Variants of a minibinder against a DUF6916 protein

Target, a DUF6916 domain-containing protein from Gammaproteobacteria: MLIDLQGLTAQAFSSELGQVFTAHTVPDPVQLILHNVIEGREVGGGFRTPFSLIFTTPMNVLLLEAQYRLSSPSGRDYELYLAPLAATPGDQRHYQALFS

Starting binder, 79 residues: SRISYEAMAELDKELSAILKELLGENISLVYVPFPDEPEPGVTPEEARRVVEELKRFTGGDREASRAFERALREFLARQ

The two are predicted to dock like this:
């Protein structure tokens, strides 16, 4: 089920933290882990508090910056803009999806 | 005209080889979004975007960028 992103909050992803999402990519699908959900500062004015999702892949896999359809294990589909984060320590490549 | 997914996998191999040879990056799998239906395959503009994003990812390294451009140009010419 394709999820409407408008109105989502960081809380919507709490049950999916640590889960494996599938990105619909070529040449083959790619698995990512939802590694973290990071809330920003409340902005008032009726606007949603901004937050970021952090996904990871192994270091030998690169998703280029683009909009991707990600499927969660719970059957929810999301169309998210992912950007690889440079200079990330560790053995996993990190990607950010920003909700603002 | 659209580029087959099989052809895009060959371009992916060429770009990954450039990353390894010139930059020491051990990236063996470079992925792009699956295009929305109804027309399967990748447009030349989408293939160009892969190279532009890869140049951005590599910080604009001049030797790598020239190699990516050559690979894309030769790839598109044989489509």
């Amino acid at each position: 089920m394709l999820i409407d992103l408008q109105g989502l909050t960081a809380q919507a992803f709490s049950s999916e933290l640590g889960q494996v999402f599938t990105a619909h990519t070529v040449p083959d699908p790619v698995q990512l882990i939802l590694h973290n959900v990071i809330e920003g500062r409340e902005v008032g004015g009726g606007f949603r508090t901004p937050f970021s999702l952090i996904f990871t892949t192994p270091m030998n896999v690169l998703l280029l910056e683009a909009q991707y359809r990600l499927s969660s294990p719970s059957g929810r589909d999301y169309e998210l803009y992912l950007a690889p984060l440079a200079a990330t320590p560790g053995d996993q490549r990190h990607y950010q999806a920003l909700f603002s | 005209s659209r580029i087959s997914y099989e052809a895009m996998a060959e371009l992916d191999k060429e770009l990954s080889a450039i990353l390894k040879e010139l930059l020491g990056e051990n990236i063996s799998l470079v992925y792009v979004p699956f295009p929305d239906e109804p027309e399967p395959g990748v447009t030349p503009e989408e293939a160009r975007r892969v190279v532009e994003e890869l140049k951005r990812f590599t910080g604009g390294d001049r030797e790598a960028s020239r190699a990516f451009e050559r690979a894309l140009r030769e790839f598109l010419a044989r489509q």

The site combined the target's His24–Asp28 loop with a stretch from Asn60 to Tyr68. The binder's first strand and following loop made backbone hydrogen bonds to both. Its first helix rested on target Val26 and Pro27, and its second covered target Leu62 and Leu64. All structures, and all verdicts on whether binding rose, fell or held, were computed rather than measured. Each variant was built on and compared with the baseline, the best design up to that point.

1. I27Y replaced a binder loop isoleucine that lay against target Leu62 and Arg93. Predicted affinity fell. The variant could not be placed reliably on the target, so a poor fit of the larger ring was only a possible cause.

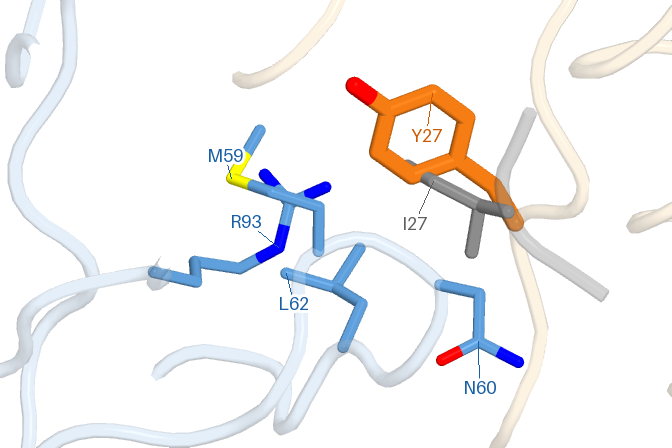
I27Y laid onto the earlier pose, with the old side chain gray, the new one orange, and target residues including Leu62 and Arg93 blue. Here and below, any dashes link polar atoms that lie close in one sampled model; a bond that most other predictions lack is treated as absent in the text.

2. E53R reversed the charge of a second-helix residue that touched target Leu64. Predicted affinity was about the same, and the baseline stayed. Arg53 contacted target Glu65 and hydrogen-bonded to its backbone, apparently trading one contact for another of similar worth.

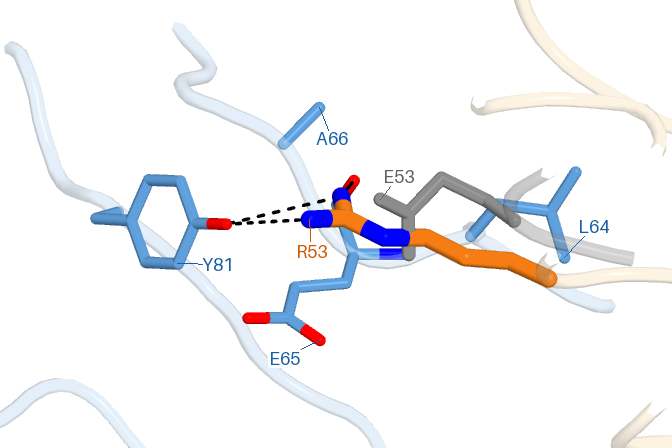
E53R beside target Leu64, Glu65 and Ala66.

3. Y31L+P33I+F57Y changed three binder contacts. Tyr31 had touched target Thr25–Asp28, Val30 and Val61 and made backbone bonds to Leu62 and Leu64. Pro33 had met target Ala66 and Tyr68, and Phe57 target Leu62. Predicted affinity held level, and the mutations were not kept. Leu31 only grazed the target loop, but Ile33 reached target Val26 and Tyr57 added a hydrogen bond to target Arg93. Gains may have offset losses.

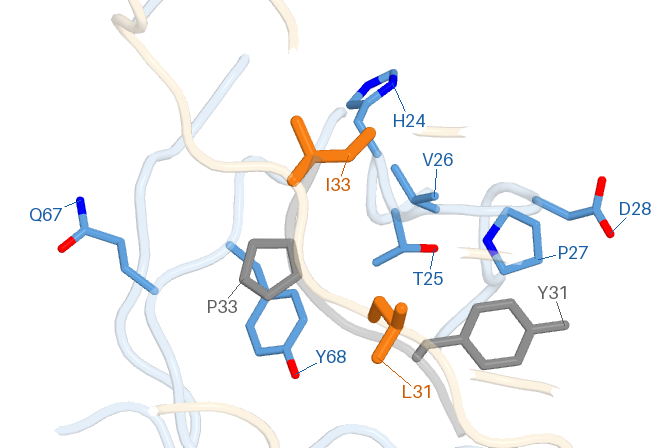
Y31L+P33I with target His24–Asp28, Gln67 and Tyr68.

4. Y31W enlarged the same binder ring, which lay along the target loop. There was little change in predicted affinity, so Tyr31 remained. Trp31 lost the tyrosine's packing but made a backbone bond to target Val26, while binder Ser28 gained one to target Leu62. The strand seemed able to pair in another way.

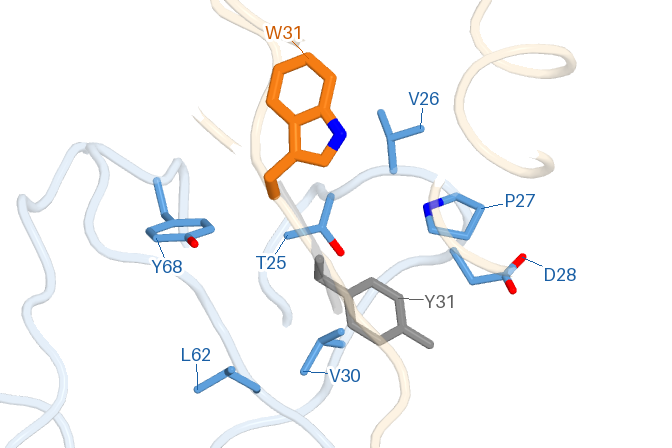
Y31W near target Thr25–Asp28, Val30 and Leu62.

5. L29R altered a binder strand residue whose contacts were backbone bonds to target Asn60 and Leu62. Predicted affinity rose, and this became the baseline. Arg29 kept those bonds and formed a salt bridge with target Asp28, probably giving an idle side chain a useful partner. Binder Tyr31 also gained a hydrogen bond to that aspartate.

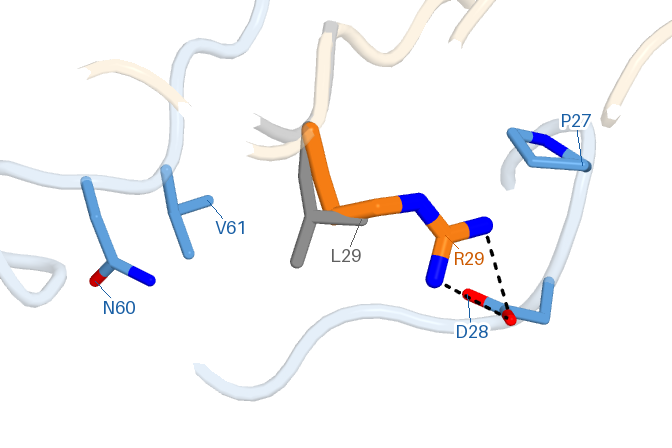
L29R with target Pro27, Asp28, Asn60 and Val61.

6. V30H put a polar ring in place of the binder strand valine that packed against target Leu64. The result was a fall in predicted affinity. No dependable pose emerged, although the loss of a nonpolar partner for that leucine may have contributed.

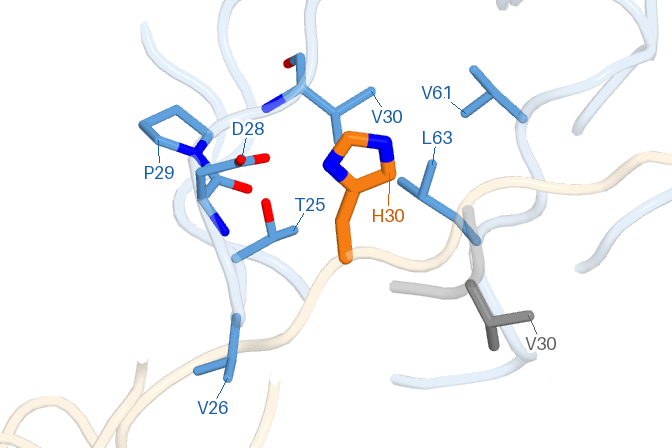
V30H laid onto the earlier pose, near target Thr25, Asp28 and Val30.

7. I27L+P33W+F34N changed three binder loop residues. Ile27 had touched target Leu62, Pro33 target Ala66–Tyr68, and Phe34 target His24–Val26. Predicted affinity fell sharply. The binding geometry was uncertain, and the loss could not be assigned to any one mutation.

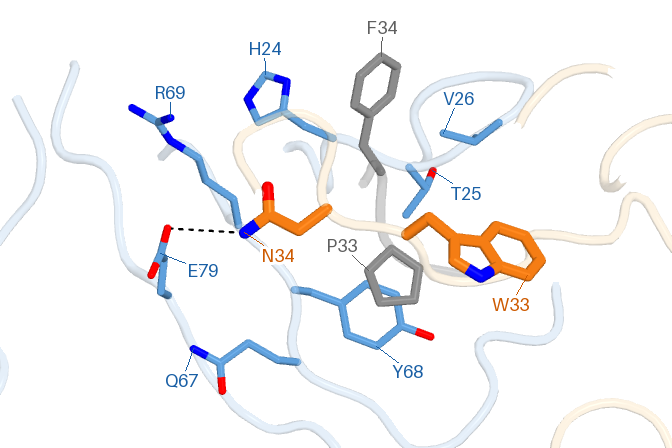
P33W+F34N with target His24–Val26 and Gln67–Arg69.

8. N26M replaced a binder loop asparagine that only brushed target Met59 and Asn60. A large fall in predicted affinity followed, with no trustworthy pose. Such faint contacts did not explain it. Asparagine often supports turns, and may have shaped the approach to the strand.

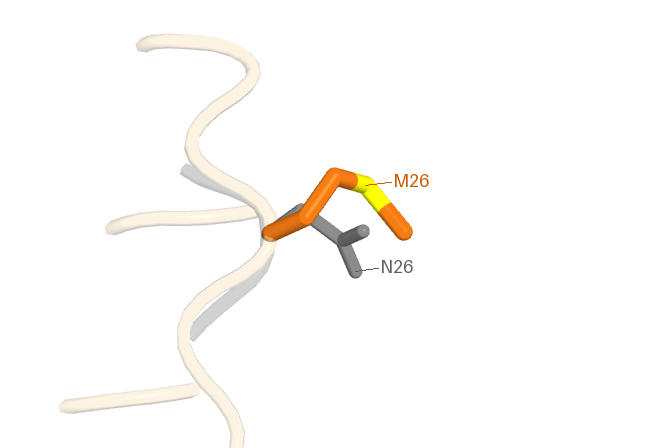
N26M, with no target residue near enough to be drawn.

9. A9T+E53D+L54F involved both binder helices, where Ala9 had met target Pro27, and Glu53 and Leu54 had met target Leu64. Predicted affinity fell steeply. The complex could not be modelled with confidence. Added bulk or the shorter acid might have spoiled the packing, but their effects were not separable.

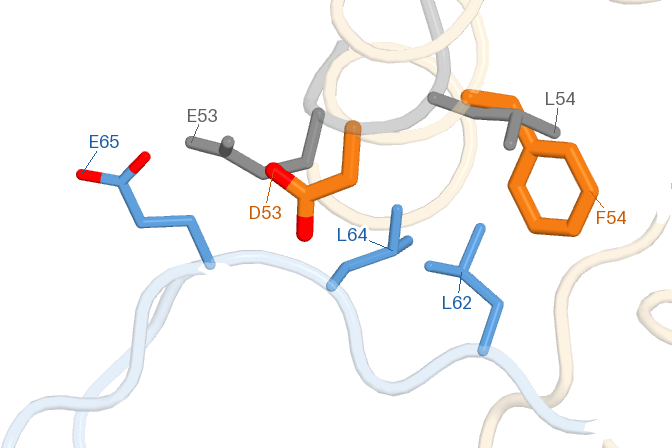
E53D+L54F laid onto the earlier pose, beside target Leu62, Leu64 and Glu65.

10. V30H+V32A+P33Y replaced two binder valines that touched target Leu64 and the proline against target Ala66–Tyr68. Val32 had also made a backbone bond to target Val26. Predicted affinity rose greatly, and all three mutations joined L29R in the baseline. The pose shifted: His30 packed against target Thr25 and Val30 and hydrogen-bonded to the backbone of target Asp28, Ala32 met target Tyr68, and Tyr33 lay along target His24–Val26. Each took over contacts previously made by the next binder residue, suggesting that the strand had slipped by one position. V30H alone had lowered predicted affinity, so its value evidently depended on one or both companions.

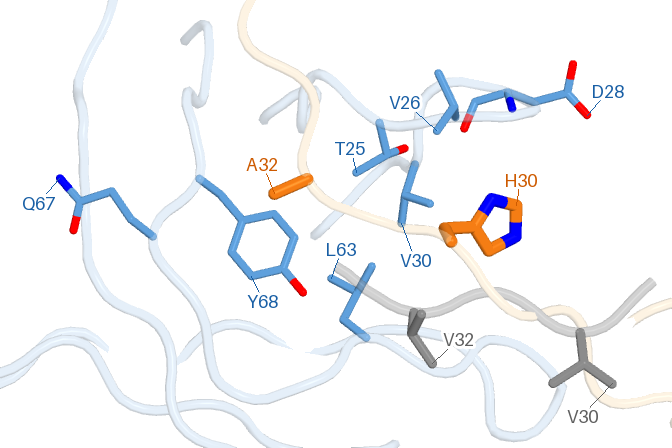
V30H+V32A, with the old binder laid onto the new pose, near target Thr25, Asp28, Val30 and Tyr68.

11. R29L restored the binder's original leucine. In the shifted pose, Arg29 had rested on target Leu62 without its salt bridge. Predicted affinity rose by a wide margin, making this the baseline. Leu29 packed against target Leu62 and Leu64, and binder Ala9 and Ile27 regained contacts. The position now faced a hydrophobic patch, which likely explained why its preference had reversed.

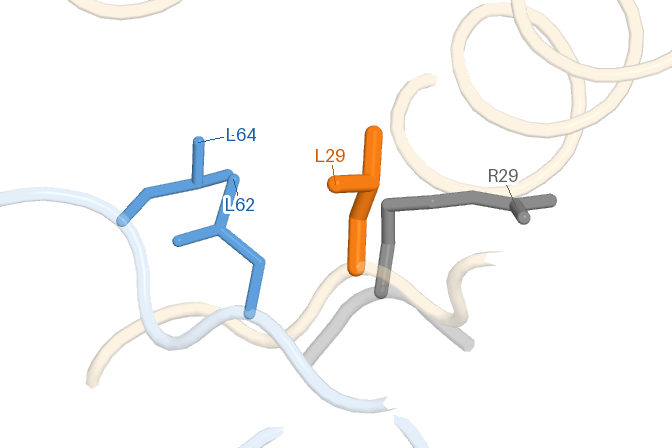
R29L with target Leu62 and Leu64.

12. F34D put a short acid in place of the binder ring that now lay against target Gln67, Tyr68, Arg69 and Glu79. This brought a steep fall in predicted affinity. Asp34 scarcely reached target Arg69. Binder Asp36 formed a salt bridge with that arginine, but this apparently could not replace the broad aromatic packing.

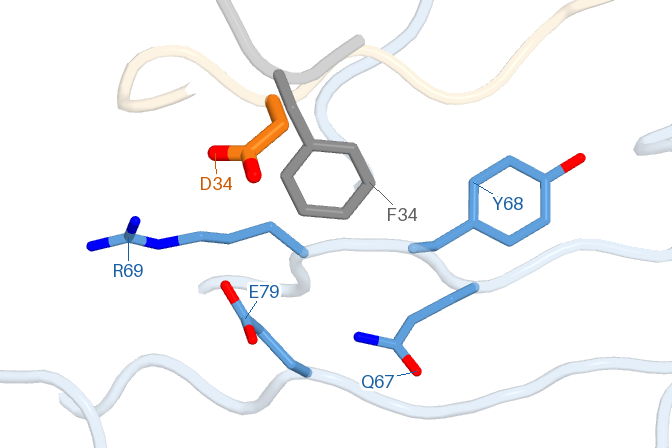
F34D beside target Gln67–Arg69 and Glu79.

13. A9Q+L29K+H30Q changed binder Ala9, on target Val26 and Pro27; Leu29, on the two target leucines; and His30, against the target loop. Predicted affinity fell far below the baseline. Gln9 still touched target Pro27 and Gln30 kept much of the histidine's contact, whereas Lys29 made only glancing contact. Lost hydrophobic packing at position 29 was a plausible cause, though it was not isolated.

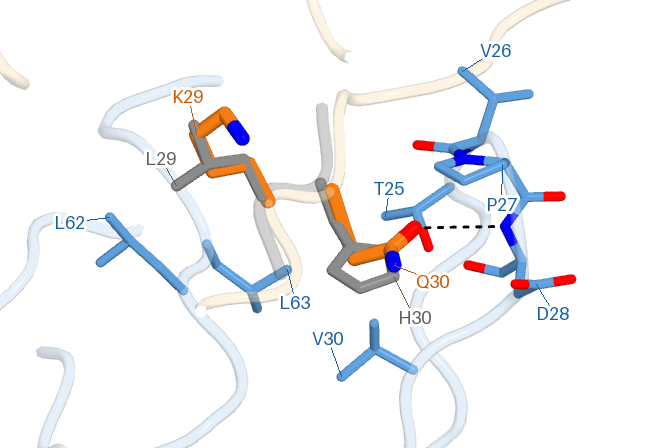
L29K+H30Q with target Thr25–Asp28, Leu62 and Leu63.

14. N26G removed the side chain of a binder residue that hardly touched target Asn60. Predicted affinity fell heavily. Gly26 was equally peripheral, but binder Leu29, His30 and Tyr31 lost contacts with target Leu64, Tyr68 and Ala66, respectively. Together with N26M, this suggested that the asparagine helped position the strand.

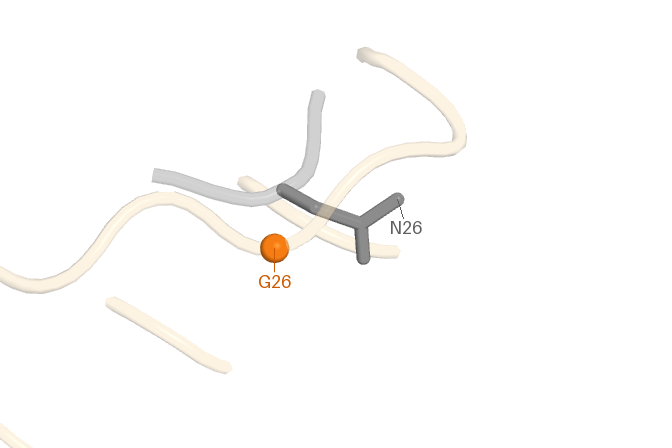
N26G, with no target residue within drawing range.

15. I27Y was tried on the current baseline, where binder Ile27 touched target Val61 and Leu62. The fall in predicted affinity was large. Tyr27 packed against target Asn60 and Leu62, while binder Ser28 and His30 lost hydrogen bonds to the target backbone at Asn60 and Leu64. The bulkier ring may have disturbed strand pairing.

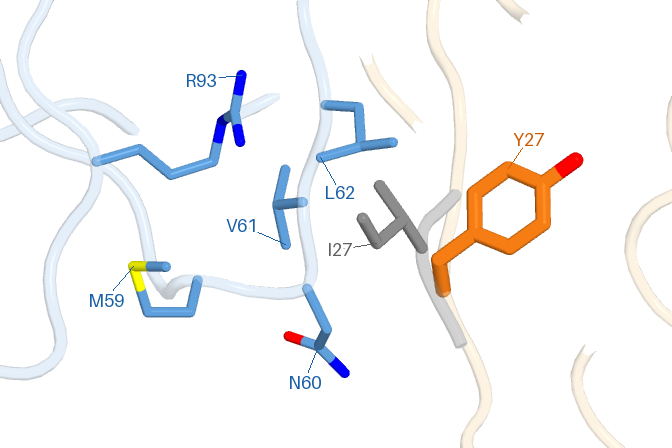
I27Y near target Met59–Leu62 and Arg93.

16. E53Q neutralized a binder glutamate that touched target Leu64 and Glu65 and bonded to the latter's backbone, despite their like charges. Predicted affinity fell sharply. Gln53 kept these contacts, so local chemistry did not explain the result. Elsewhere, binder Ala9 and His30 lost target Pro27, and Leu29 lost target Leu64.

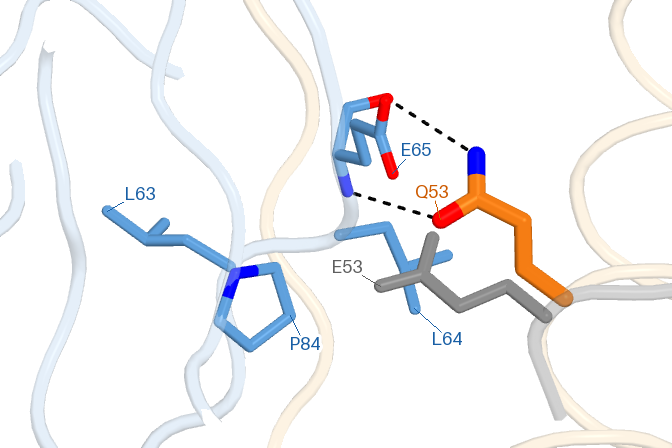
E53Q with target Leu63–Glu65 and Pro84.

17. F34E+A47V+E53Q combined that neutralization with changes at binder Phe34, on target Gln67–Arg69 and Glu79, and Ala47, a second-helix residue with no consistent target contact. Predicted affinity fell greatly. Glu34 formed a salt bridge with target Arg69 but sat near the like-charged Glu79. Val47 gained no steady contact, and Gln53 kept the glutamate's. Since E53Q alone had caused a large predicted loss, the share of the other mutations was unclear.

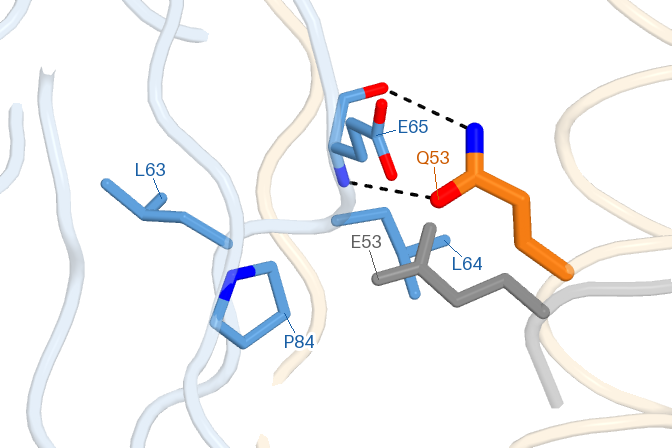
E53Q in the triple variant, beside target Leu63–Glu65 and Pro84.

The best design was variant 11, which differed from the start by V30H+V32A+P33Y. Its predicted affinity was far higher than the start's, and its interface was modelled with confidence.

Final binder: SRISYEAMAELDKELSAILKELLGENISLHYAYFPDEPEPGVTPEEARRVVEELKRFTGGDREASRAFERALREFLARQ

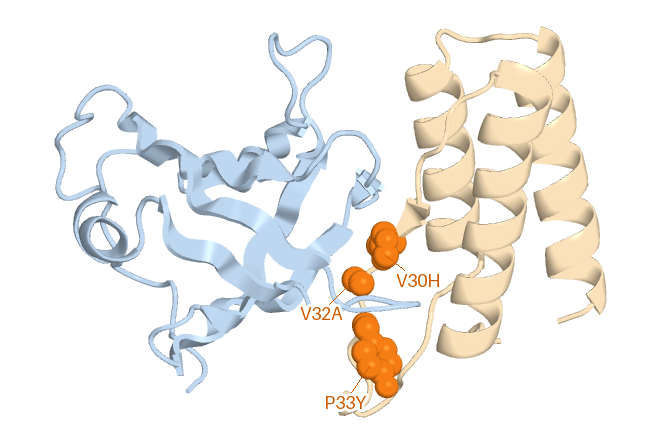
The final complex, with the target pale blue, the binder pale orange and side chains that differ from the start as orange spheres.

The predictions favored a binder that paired its backbone with both sides of the site: Ser28 and His30 with target Asn60, Leu62 and Leu64, and Tyr31 and Tyr33 with target Val26 and His24. This arrangement came with a hydrogen-bonding ring at binder position 30, a small residue at 32 and an aromatic at 33, introduced together. Target Leu62 and Leu64 were best covered by nonpolar side chains, here binder Ile27, Leu29, Val50, Leu54 and Phe57. Binder Phe34 supplied a broad ring against target Gln67–Arg69, while Tyr5 and Ala9 rested on the target loop.

In this pose the predictions disfavored tyrosine at binder position 27, a positive charge at 29 and an acid at 34. They also favored keeping binder Asn26 and Glu53, whose direct contacts understated their computed importance. As position 29 showed, the preferred side chain depended on which target surface it faced, so earlier choices deserved retesting once the pose moved.